Fitting a minibinder to a RatA family toxin

The site on this target, a type II toxin-antitoxin system RatA family toxin from Gammaproteobacteria, mixes greasy side chains with acidic and basic ones across strands, loops and helix. A binder has to cover nonpolar surface without leaving polar groups cut off from water and unpaired. Our candidate is a 64-residue helical minibinder.

Target sequence: MREIRRSAIIPYPAEAMFDLVADVDAYIEFVPGCTLSRVESTERPDEVIVSLGLSQGGLSGQFTTRNRLQRPHRIHMTLVDGLFSELEGDWEIEALGDDGCRLDLTLRFAFSNRIKDMLLGPVFEQTCSRLVDAFVARAGELYGE

Starting binder: MTPEKRKVYMRKYRREMREILKIQAAYMASAGANGFNSPEADAAMERAMARFRRNLRRIKKEAE

Co-folded model of the target and the binder:
Amino acid sequence: MREIRRSAIIPYPAEAMFDLVADVDAYIEFVPGCTLSRVESTERPDEVIVSLGLSQGGLSGQFTTRNRLQRPHRIHMTLVDGLFSELEGDWEIEALGDDGCRLDLTLRFAFSNRIKDMLLGPVFEQTCSRLVDAFVARAGELYGE
Amino acid sequence: MTPEKRKVYMRKYRREMREILKIQAAYMASAGANGFNSPEADAAMERAMARFRRNLRRIKKEAE
Repeated sequence: MREIRRSAIIPYPAEAMFDLVADVDAYIEFVPGCTLSRVESTERPDEVIVSLGLSQGGLSGQFTTRNRLQRPHRIHMTLVDGLFSELEGDWEIEALGDDGCRLDLTLRFAFSNRIKDMLLGPVFEQTCSRLVDAFVARAGELYGE
Repeated sequence: MTPEKRKVYMRKYRREMREILKIQAAYMASAGANGFNSPEADAAMERAMARFRRNLRRIKKEAE
């Protein structure tokens, strides 16, 4: 079982950052290595099913999560299917005044065997770090100036 | 909040935000090849974030 945590302070409002993070259909436009980004609604208004494809360093994988949204503060992610044997995560967004926020990503995940963990684990950890950076950069494009 | 107090608040807020973003940039630049920092660097960054939160609360109270 691997666990990672990434945090960033962002000079944009929490609501804006939540909407950026929640707009999964747009990830393929700006997230490095993203090969698939799809969102499906469910019967619950606070829930979506998210499918992501990622490719990095000749390695690729897809996974599907159930995301529960609490705008503008939290997105909770649980595994439905795909690359991992276990995946659970949280985006947390704390308002820092009217014009800033703190974005936190926490993930816990595992692969089906130790060989996959040794090969894919570090790659996925690095990918998650790049994802946070991509959101910071995209926010500057959308909300800057 | 009055327009005058909002102006002072925003000036102090932007200063605090600039300072924490500078510290964060240095922290991120010091990450190892795997993209992670030492636990000591992580703790220092957490302390800087805590100071930033306290300063924001003070600035907000001063503007009330």

All structures and binding effects here are computed, with none measured. Each step mutates the running best, initially the starting binder. Residues belong to the binder unless marked as the target's.

Step 1. Does Tyr9Ser cost us anything in binding? Result: Yes, predicted binding falls sharply. Tyr9, in helix 1, only grazes target Gly97, yet the serine variant cannot be placed reliably on the target. So faint a contact does not explain the loss.

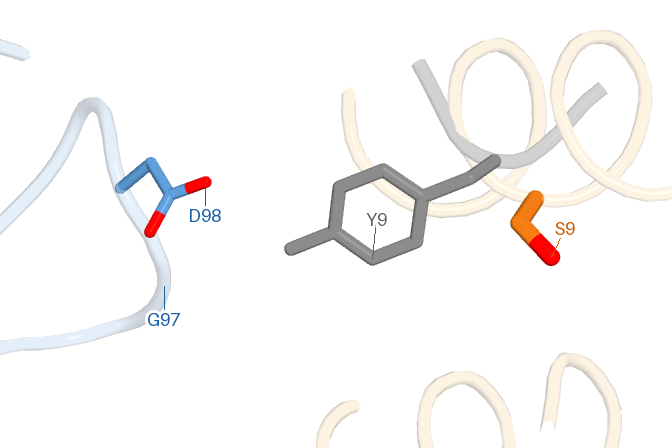
Tyr9Ser near target Gly97 and Asp98, with the old side chain gray, the new one orange and target residues blue. Here and below, any dashes link polar atoms that lie close in one sampled model; the description keeps to bonds found in a majority of the models.

Step 2. Is the effect of Arg53Ser on affinity positive, negative, or null? Result: Strongly negative, as modelled. Arg53, in helix 2, forms a salt bridge with target Glu94, though it sits near the like charge of target Arg102. Serine gives no dependable complex, perhaps because it is too short and lacks a charge to pair with either.

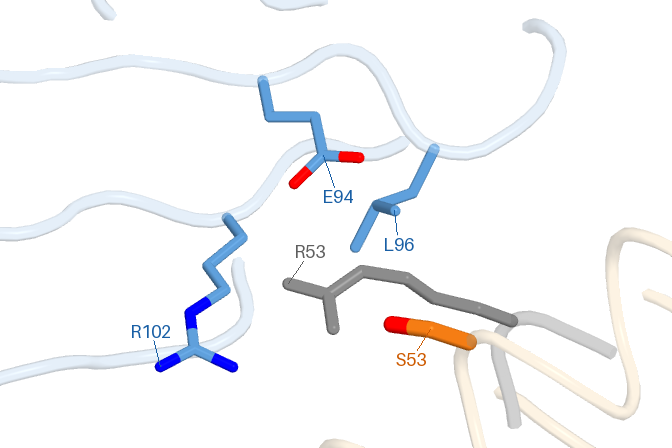
Arg53Ser beside target Glu94, Leu96 and Arg102.

Step 3. Does Met17Glu + Met49Glu compromise binding relative to the running best? Result: Yes, severely, the prediction says. Met17 in helix 1 rests on target Pro11, and Met49 in helix 2 on target Ile9 and Arg102. No clear binding mode survives. Burying carboxylates against largely nonpolar surface is probably costly, though neither mutation is tested alone.

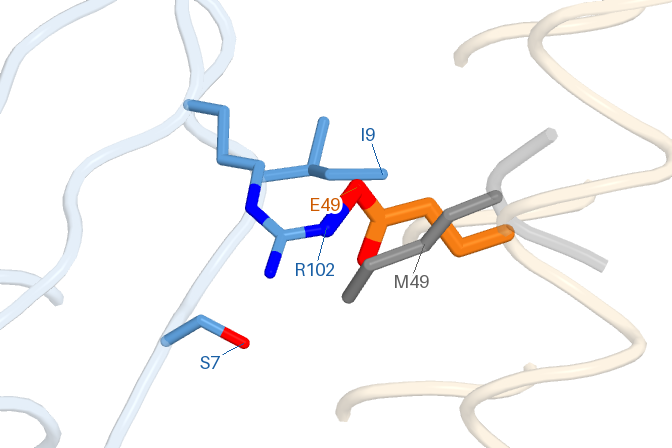
Met49Glu with target Ser7, Ile9 and Arg102.

Step 4. How does Ile20Arg alter the way the binder recognises the target? Result: Predicted recognition worsens greatly. Ile20, in helix 1, makes a hydrophobic contact with target Ile9. With arginine the placement becomes uncertain, suggesting that a long, charged side chain fits this greasy spot poorly.

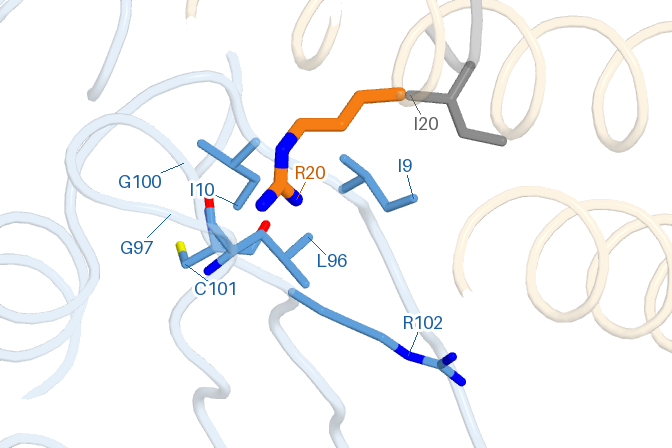
Ile20Arg laid onto the earlier pose, near target Ile9, Leu96 and Arg102.

Step 5. Does Tyr13His + Gly35Pro cost us any binding? Result: Yes, a large loss is predicted. Tyr13, in helix 1, hydrogen-bonds to the backbone of target Leu96 and Gly100 and leans on target Asp99, while Gly35 in the loop brushes target Ser129. The variant docks unconvincingly. Histidine may lack the reach, or proline may constrain the loop.

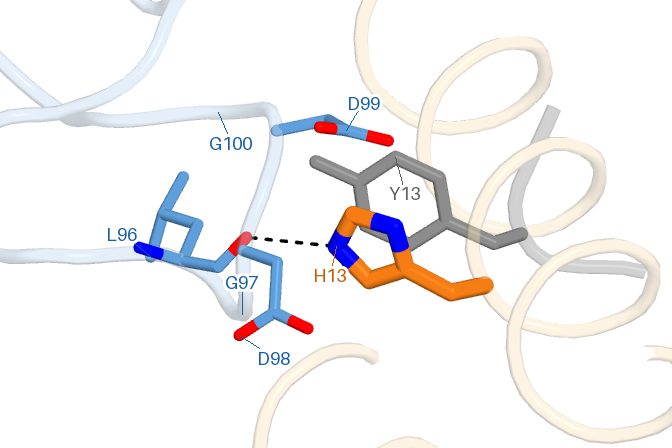
Tyr13His with target Leu96, Asp99 and Gly100.

Step 6. Is Phe36Leu + Met49Tyr positive, negative, or null for affinity? Result: Positive in the prediction, and both mutations enter the running best. In the loop, Phe36 lies against target Arg6 and Glu125, whereas leucine merely skims target Ser129. Tyr49 keeps methionine's contact with target Ile9, trades target Arg102 for Ser7, and hydrogen-bonds to that serine's backbone. Elsewhere, the Ala33 backbone bonds to target Arg130, and Asn34 settles against target Gln126. Tyrosine's ring and hydroxyl plausibly suit an exposed strand, but the credit belongs to the pair.

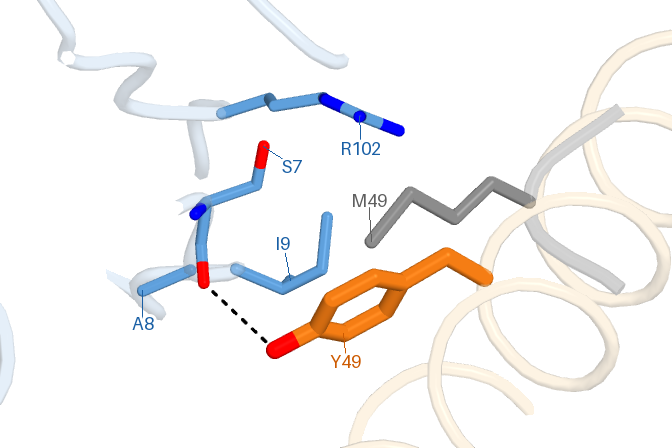
Met49Tyr with target Ser7, Ala8, Ile9 and Arg102.

Step 7. Does Gln24Asn + Asn34Ser compromise binding? Result: Yes, modelled binding is much weaker. In helix 1, Asn24 keeps glutamine's hydrogen bond to the target's Ile9 backbone, but Ser34 loses the loop's packing and backbone bond with target Gln126. Tyr27 also loses its hydrogen bond to target Arg6, and Met17 leaves target Ile9. New contacts, including Tyr13 with target Asp99, apparently do not compensate.

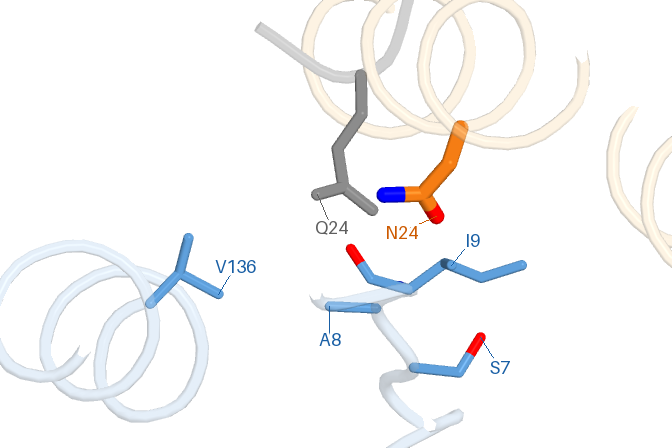
Gln24Asn with target Ala8, Ile9 and Val136.

Step 8. How does Tyr13Gly + Leu21Gln alter recognition? Result: It is predicted to worsen greatly. Glycine gives up the tyrosine's bonds to target Leu96 and Gly100. Position 21, in helix 1, exchanges packing on target Pro11 for a hydrogen bond to the target's Ile9 backbone. Contacts with target Arg6, Gln126 and Arg130 also go, so the damage may extend beyond the mutated sites.

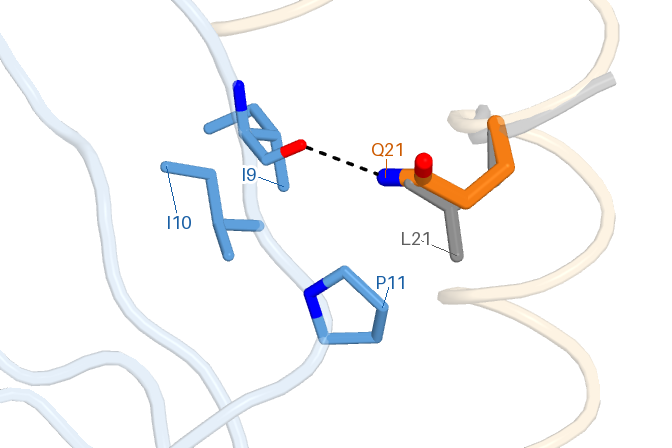
Leu21Gln beside target Ile9, Ile10 and Pro11.

Step 9. Is there a binding cost to Leu21Pro + Tyr27Pro? Result: Yes, a heavy one is computed. Leu21 covers target Pro11 and Tyr27 bonds to target Arg6, but the variant finds no trustworthy fit. Proline cannot donate a backbone hydrogen bond, so these mutations probably disrupt helix 1 itself.

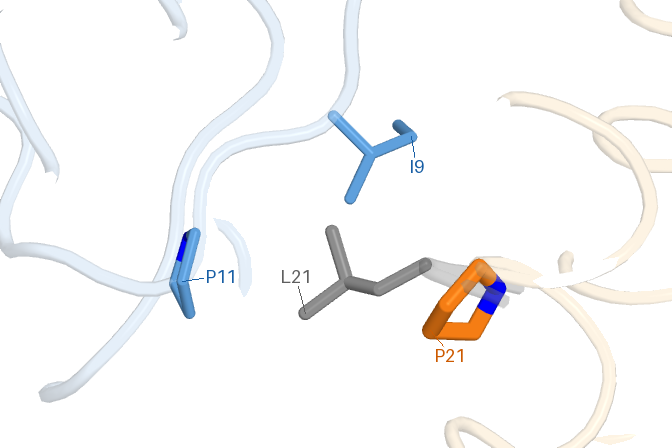
Leu21Pro laid onto the earlier pose, beside target Ile9 and Pro11.

Step 10. Is the effect of Tyr49Phe + Arg53Lys positive, negative, or null? Result: Strongly negative for predicted affinity, with no reliable complex. Phenylalanine lacks the hydroxyl for bonding to the target's Ser7 backbone, and lysine may not reproduce arginine's salt bridge to target Glu94. Either conservative swap could be responsible.

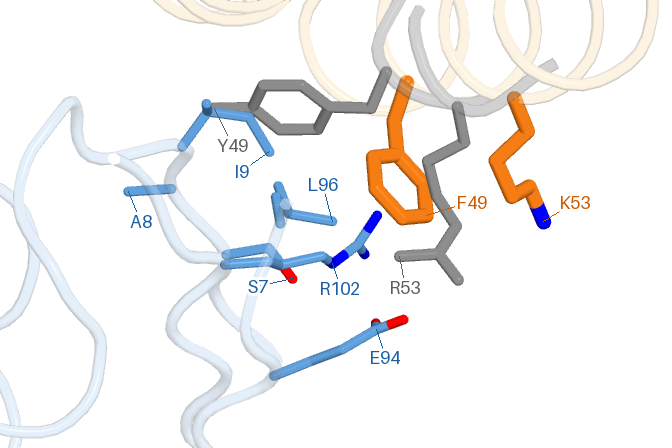
Tyr49Phe + Arg53Lys laid onto the earlier pose, near target Ser7, Ile9, Glu94 and Arg102.

Step 11. Does Met17Leu compromise binding relative to the running best? Result: Yes, by a wide predicted margin. Methionine touches target Ile9 and Pro11, while leucine reaches only the proline. Tyr27 loses its bond to target Arg6, and Tyr49 its packing on target Ser7, although Tyr13 gains contacts. The longer, unbranched chain seems to seat the binder better.

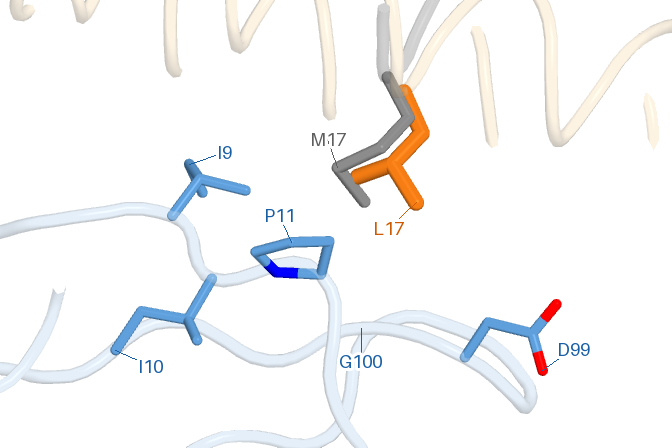
Met17Leu with target Ile9, Pro11 and Asp99.

Step 12. How does Tyr9Lys + Glu46Arg change recognition of the target? Result: Modelled recognition is far poorer. Tyr9's light touch on target Gly97 disappears, as does the salt bridge from Glu46, in helix 2, to target Arg102. Tyr27 again loses its bond to target Arg6. Charge reversal is a plausible cause, but step 1 shows that replacing Tyr9 can matter by itself.

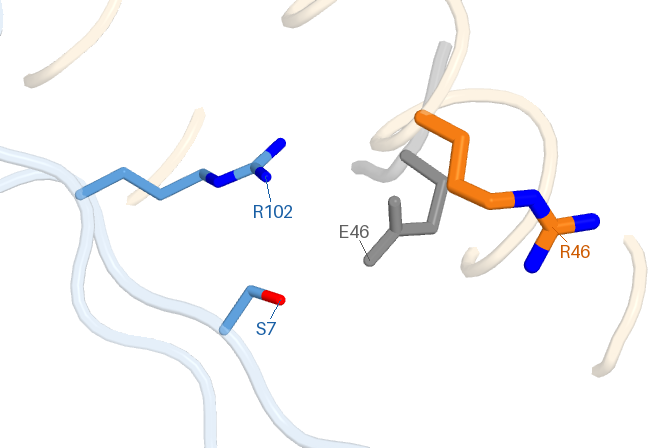
Glu46Arg near target Ser7 and Arg102.

Step 13. Does Leu36Met + Asn37Ser cost us anything? Result: Yes, predicted binding drops, though less steeply. These loop residues skim target Ser129 and Arg6 respectively, and neither replacement holds a lasting contact. The Ala33 backbone also lets go of target Arg130, hinting at a shifted loop.

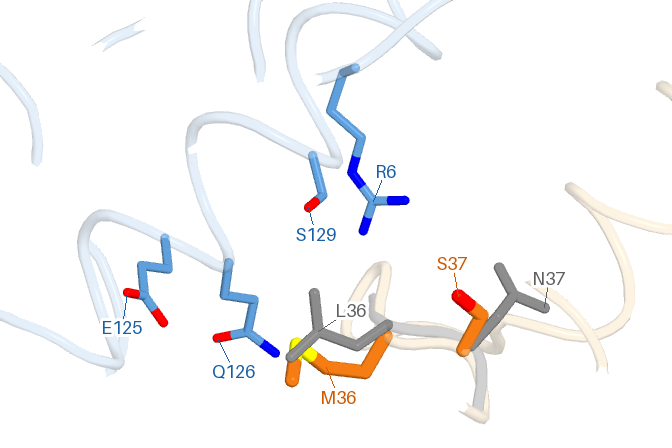
Leu36Met + Asn37Ser with target Arg6, Glu125, Gln126 and Ser129.

Step 14. Is Ala33Phe positive, negative, or null for affinity? Result: Negative, as computed. This loop residue's backbone hydrogen bond moves from target Arg130 to target Gln126, and Asn34 stops packing on that glutamine. The ring seems to rearrange the loop without finding a surface of its own.

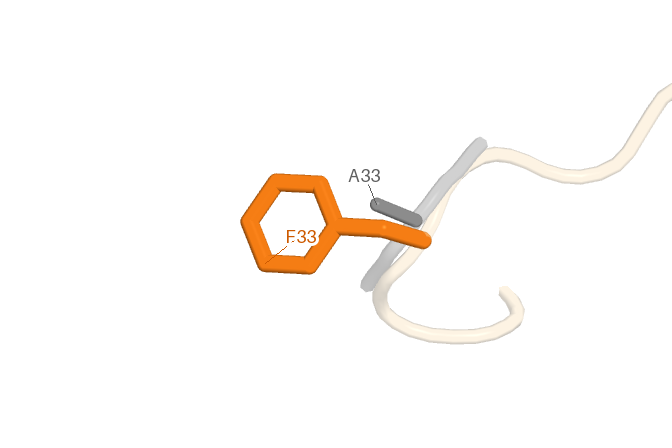
Ala33Phe with the old binder laid onto the new pose and no target residue close enough to draw.

Step 15. Does Gln24Phe + Asn37Arg compromise binding? Result: Yes, expected binding falls steeply, and no credible arrangement emerges. Gln24 rests on target Ala8 and bonds to the target's Ile9 backbone, a bond that phenylalanine's side chain cannot make. Arginine at 37 may also be repelled by target Arg6, which Asn37 brushes.

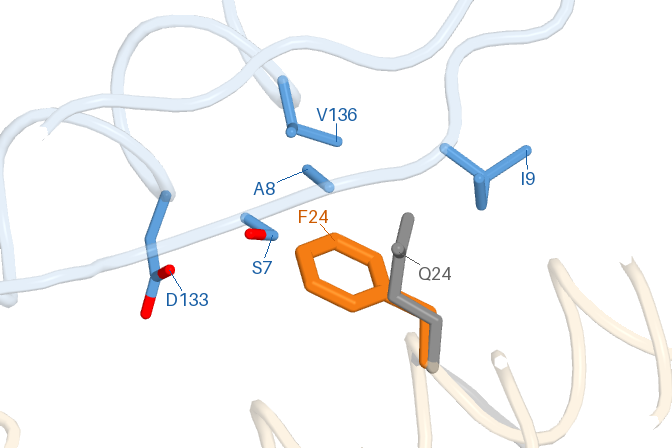
Gln24Phe laid onto the earlier pose, near target Ala8, Ile9, Asp133 and Val136.

Step 16. How does Arg53Glu alter recognition? Result: Predicted recognition improves, and Glu53 joins the running best. The salt bridge switches from target Glu94 to target Arg102, leaving Glu94 as the nearby like charge. Alongside step 2, this suggests that the position benefits from a salt bridge, with the target's arginine the better partner.

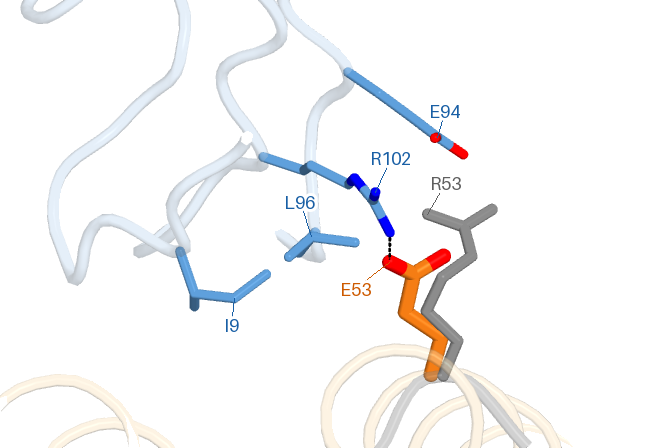
Arg53Glu with target Glu94, Leu96 and Arg102.

Step 17. Does Tyr49Trp cost us any binding? Result: Yes, a great deal in the prediction. The binder shifts, and position 49 leaves target Ser7 and Ile9 for target Ile115, Met118 and Leu119. Phe52 comes off target Leu96, and Tyr27 loses its bond to target Arg6. The larger ring probably cannot fit and bond where tyrosine does.

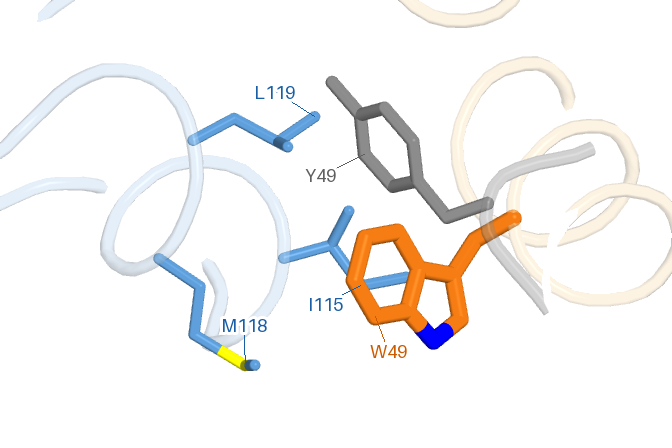
Tyr49Trp with the old binder laid onto the new pose, near target Ile115, Met118 and Leu119.

Step 18. Is the effect of Asn34Asp + Asn37Gln positive, negative, or null? Result: Positive for modelled affinity, and both are kept. In the running best, Asn34 now only grazes target Gln126 and Arg130, and Asn37 has no stable partner. Asp34 bonds through its backbone to target Gln126, Gln37 hydrogen-bonds to target Arg6, and Tyr27 gains packing on that arginine. Glutamine's extra reach may help, though its share is not isolated.

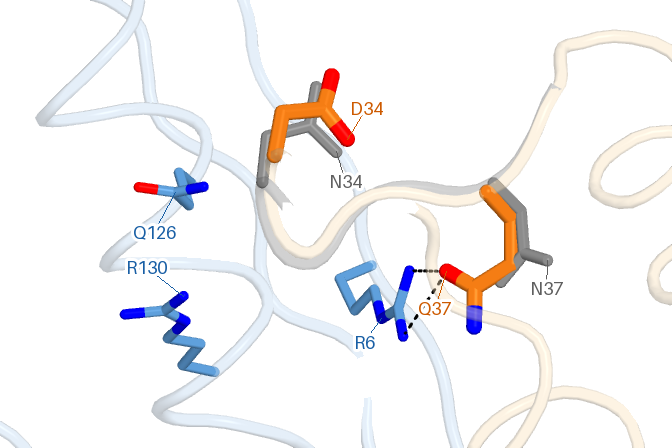
Asn34Asp + Asn37Gln with target Arg6, Gln126 and Arg130.

The best design overall carries Asn34Asp + Phe36Leu + Asn37Gln + Met49Tyr + Arg53Glu. It has a confidently modelled interface and is predicted to bind far better than the start.

Final binder: MTPEKRKVYMRKYRREMREILKIQAAYMASAGADGLQSPEADAAMERAYARFERNLRRIKKEAE

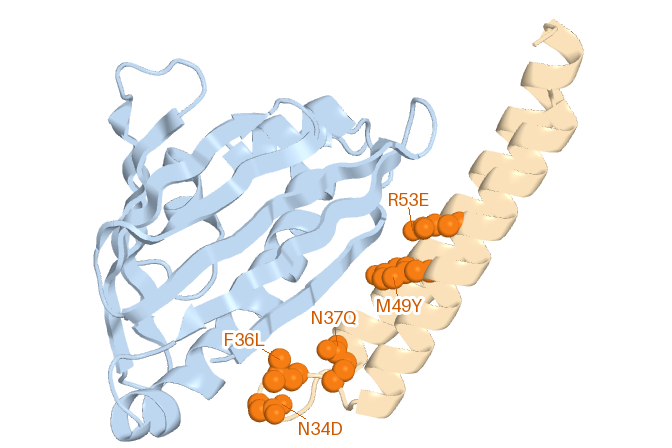
The final complex, with the target pale blue, the binder pale orange and side chains that differ from the start as orange spheres.

What does this target want? The predictions favor hydrophobic cover for target Ile9, Pro11 and Leu96, supplied by Met17, Ile20, Leu21 and Phe52. Around that core, they favor side chains that hydrogen-bond to the target's backbone: Tyr13, Gln24 and Tyr49. Glutamates at 46 and 53 pair with target Arg102, polar Tyr27 and Gln37 engage target Arg6, and Asp34 and Leu36 hold the loop against target Gln126.

The same predictions argue against charges in the hydrophobic core, prolines in helix 1, leucine at 17, phenylalanine at 33 and tryptophan at 49. They also favor keeping Tyr9, however little it appears to touch.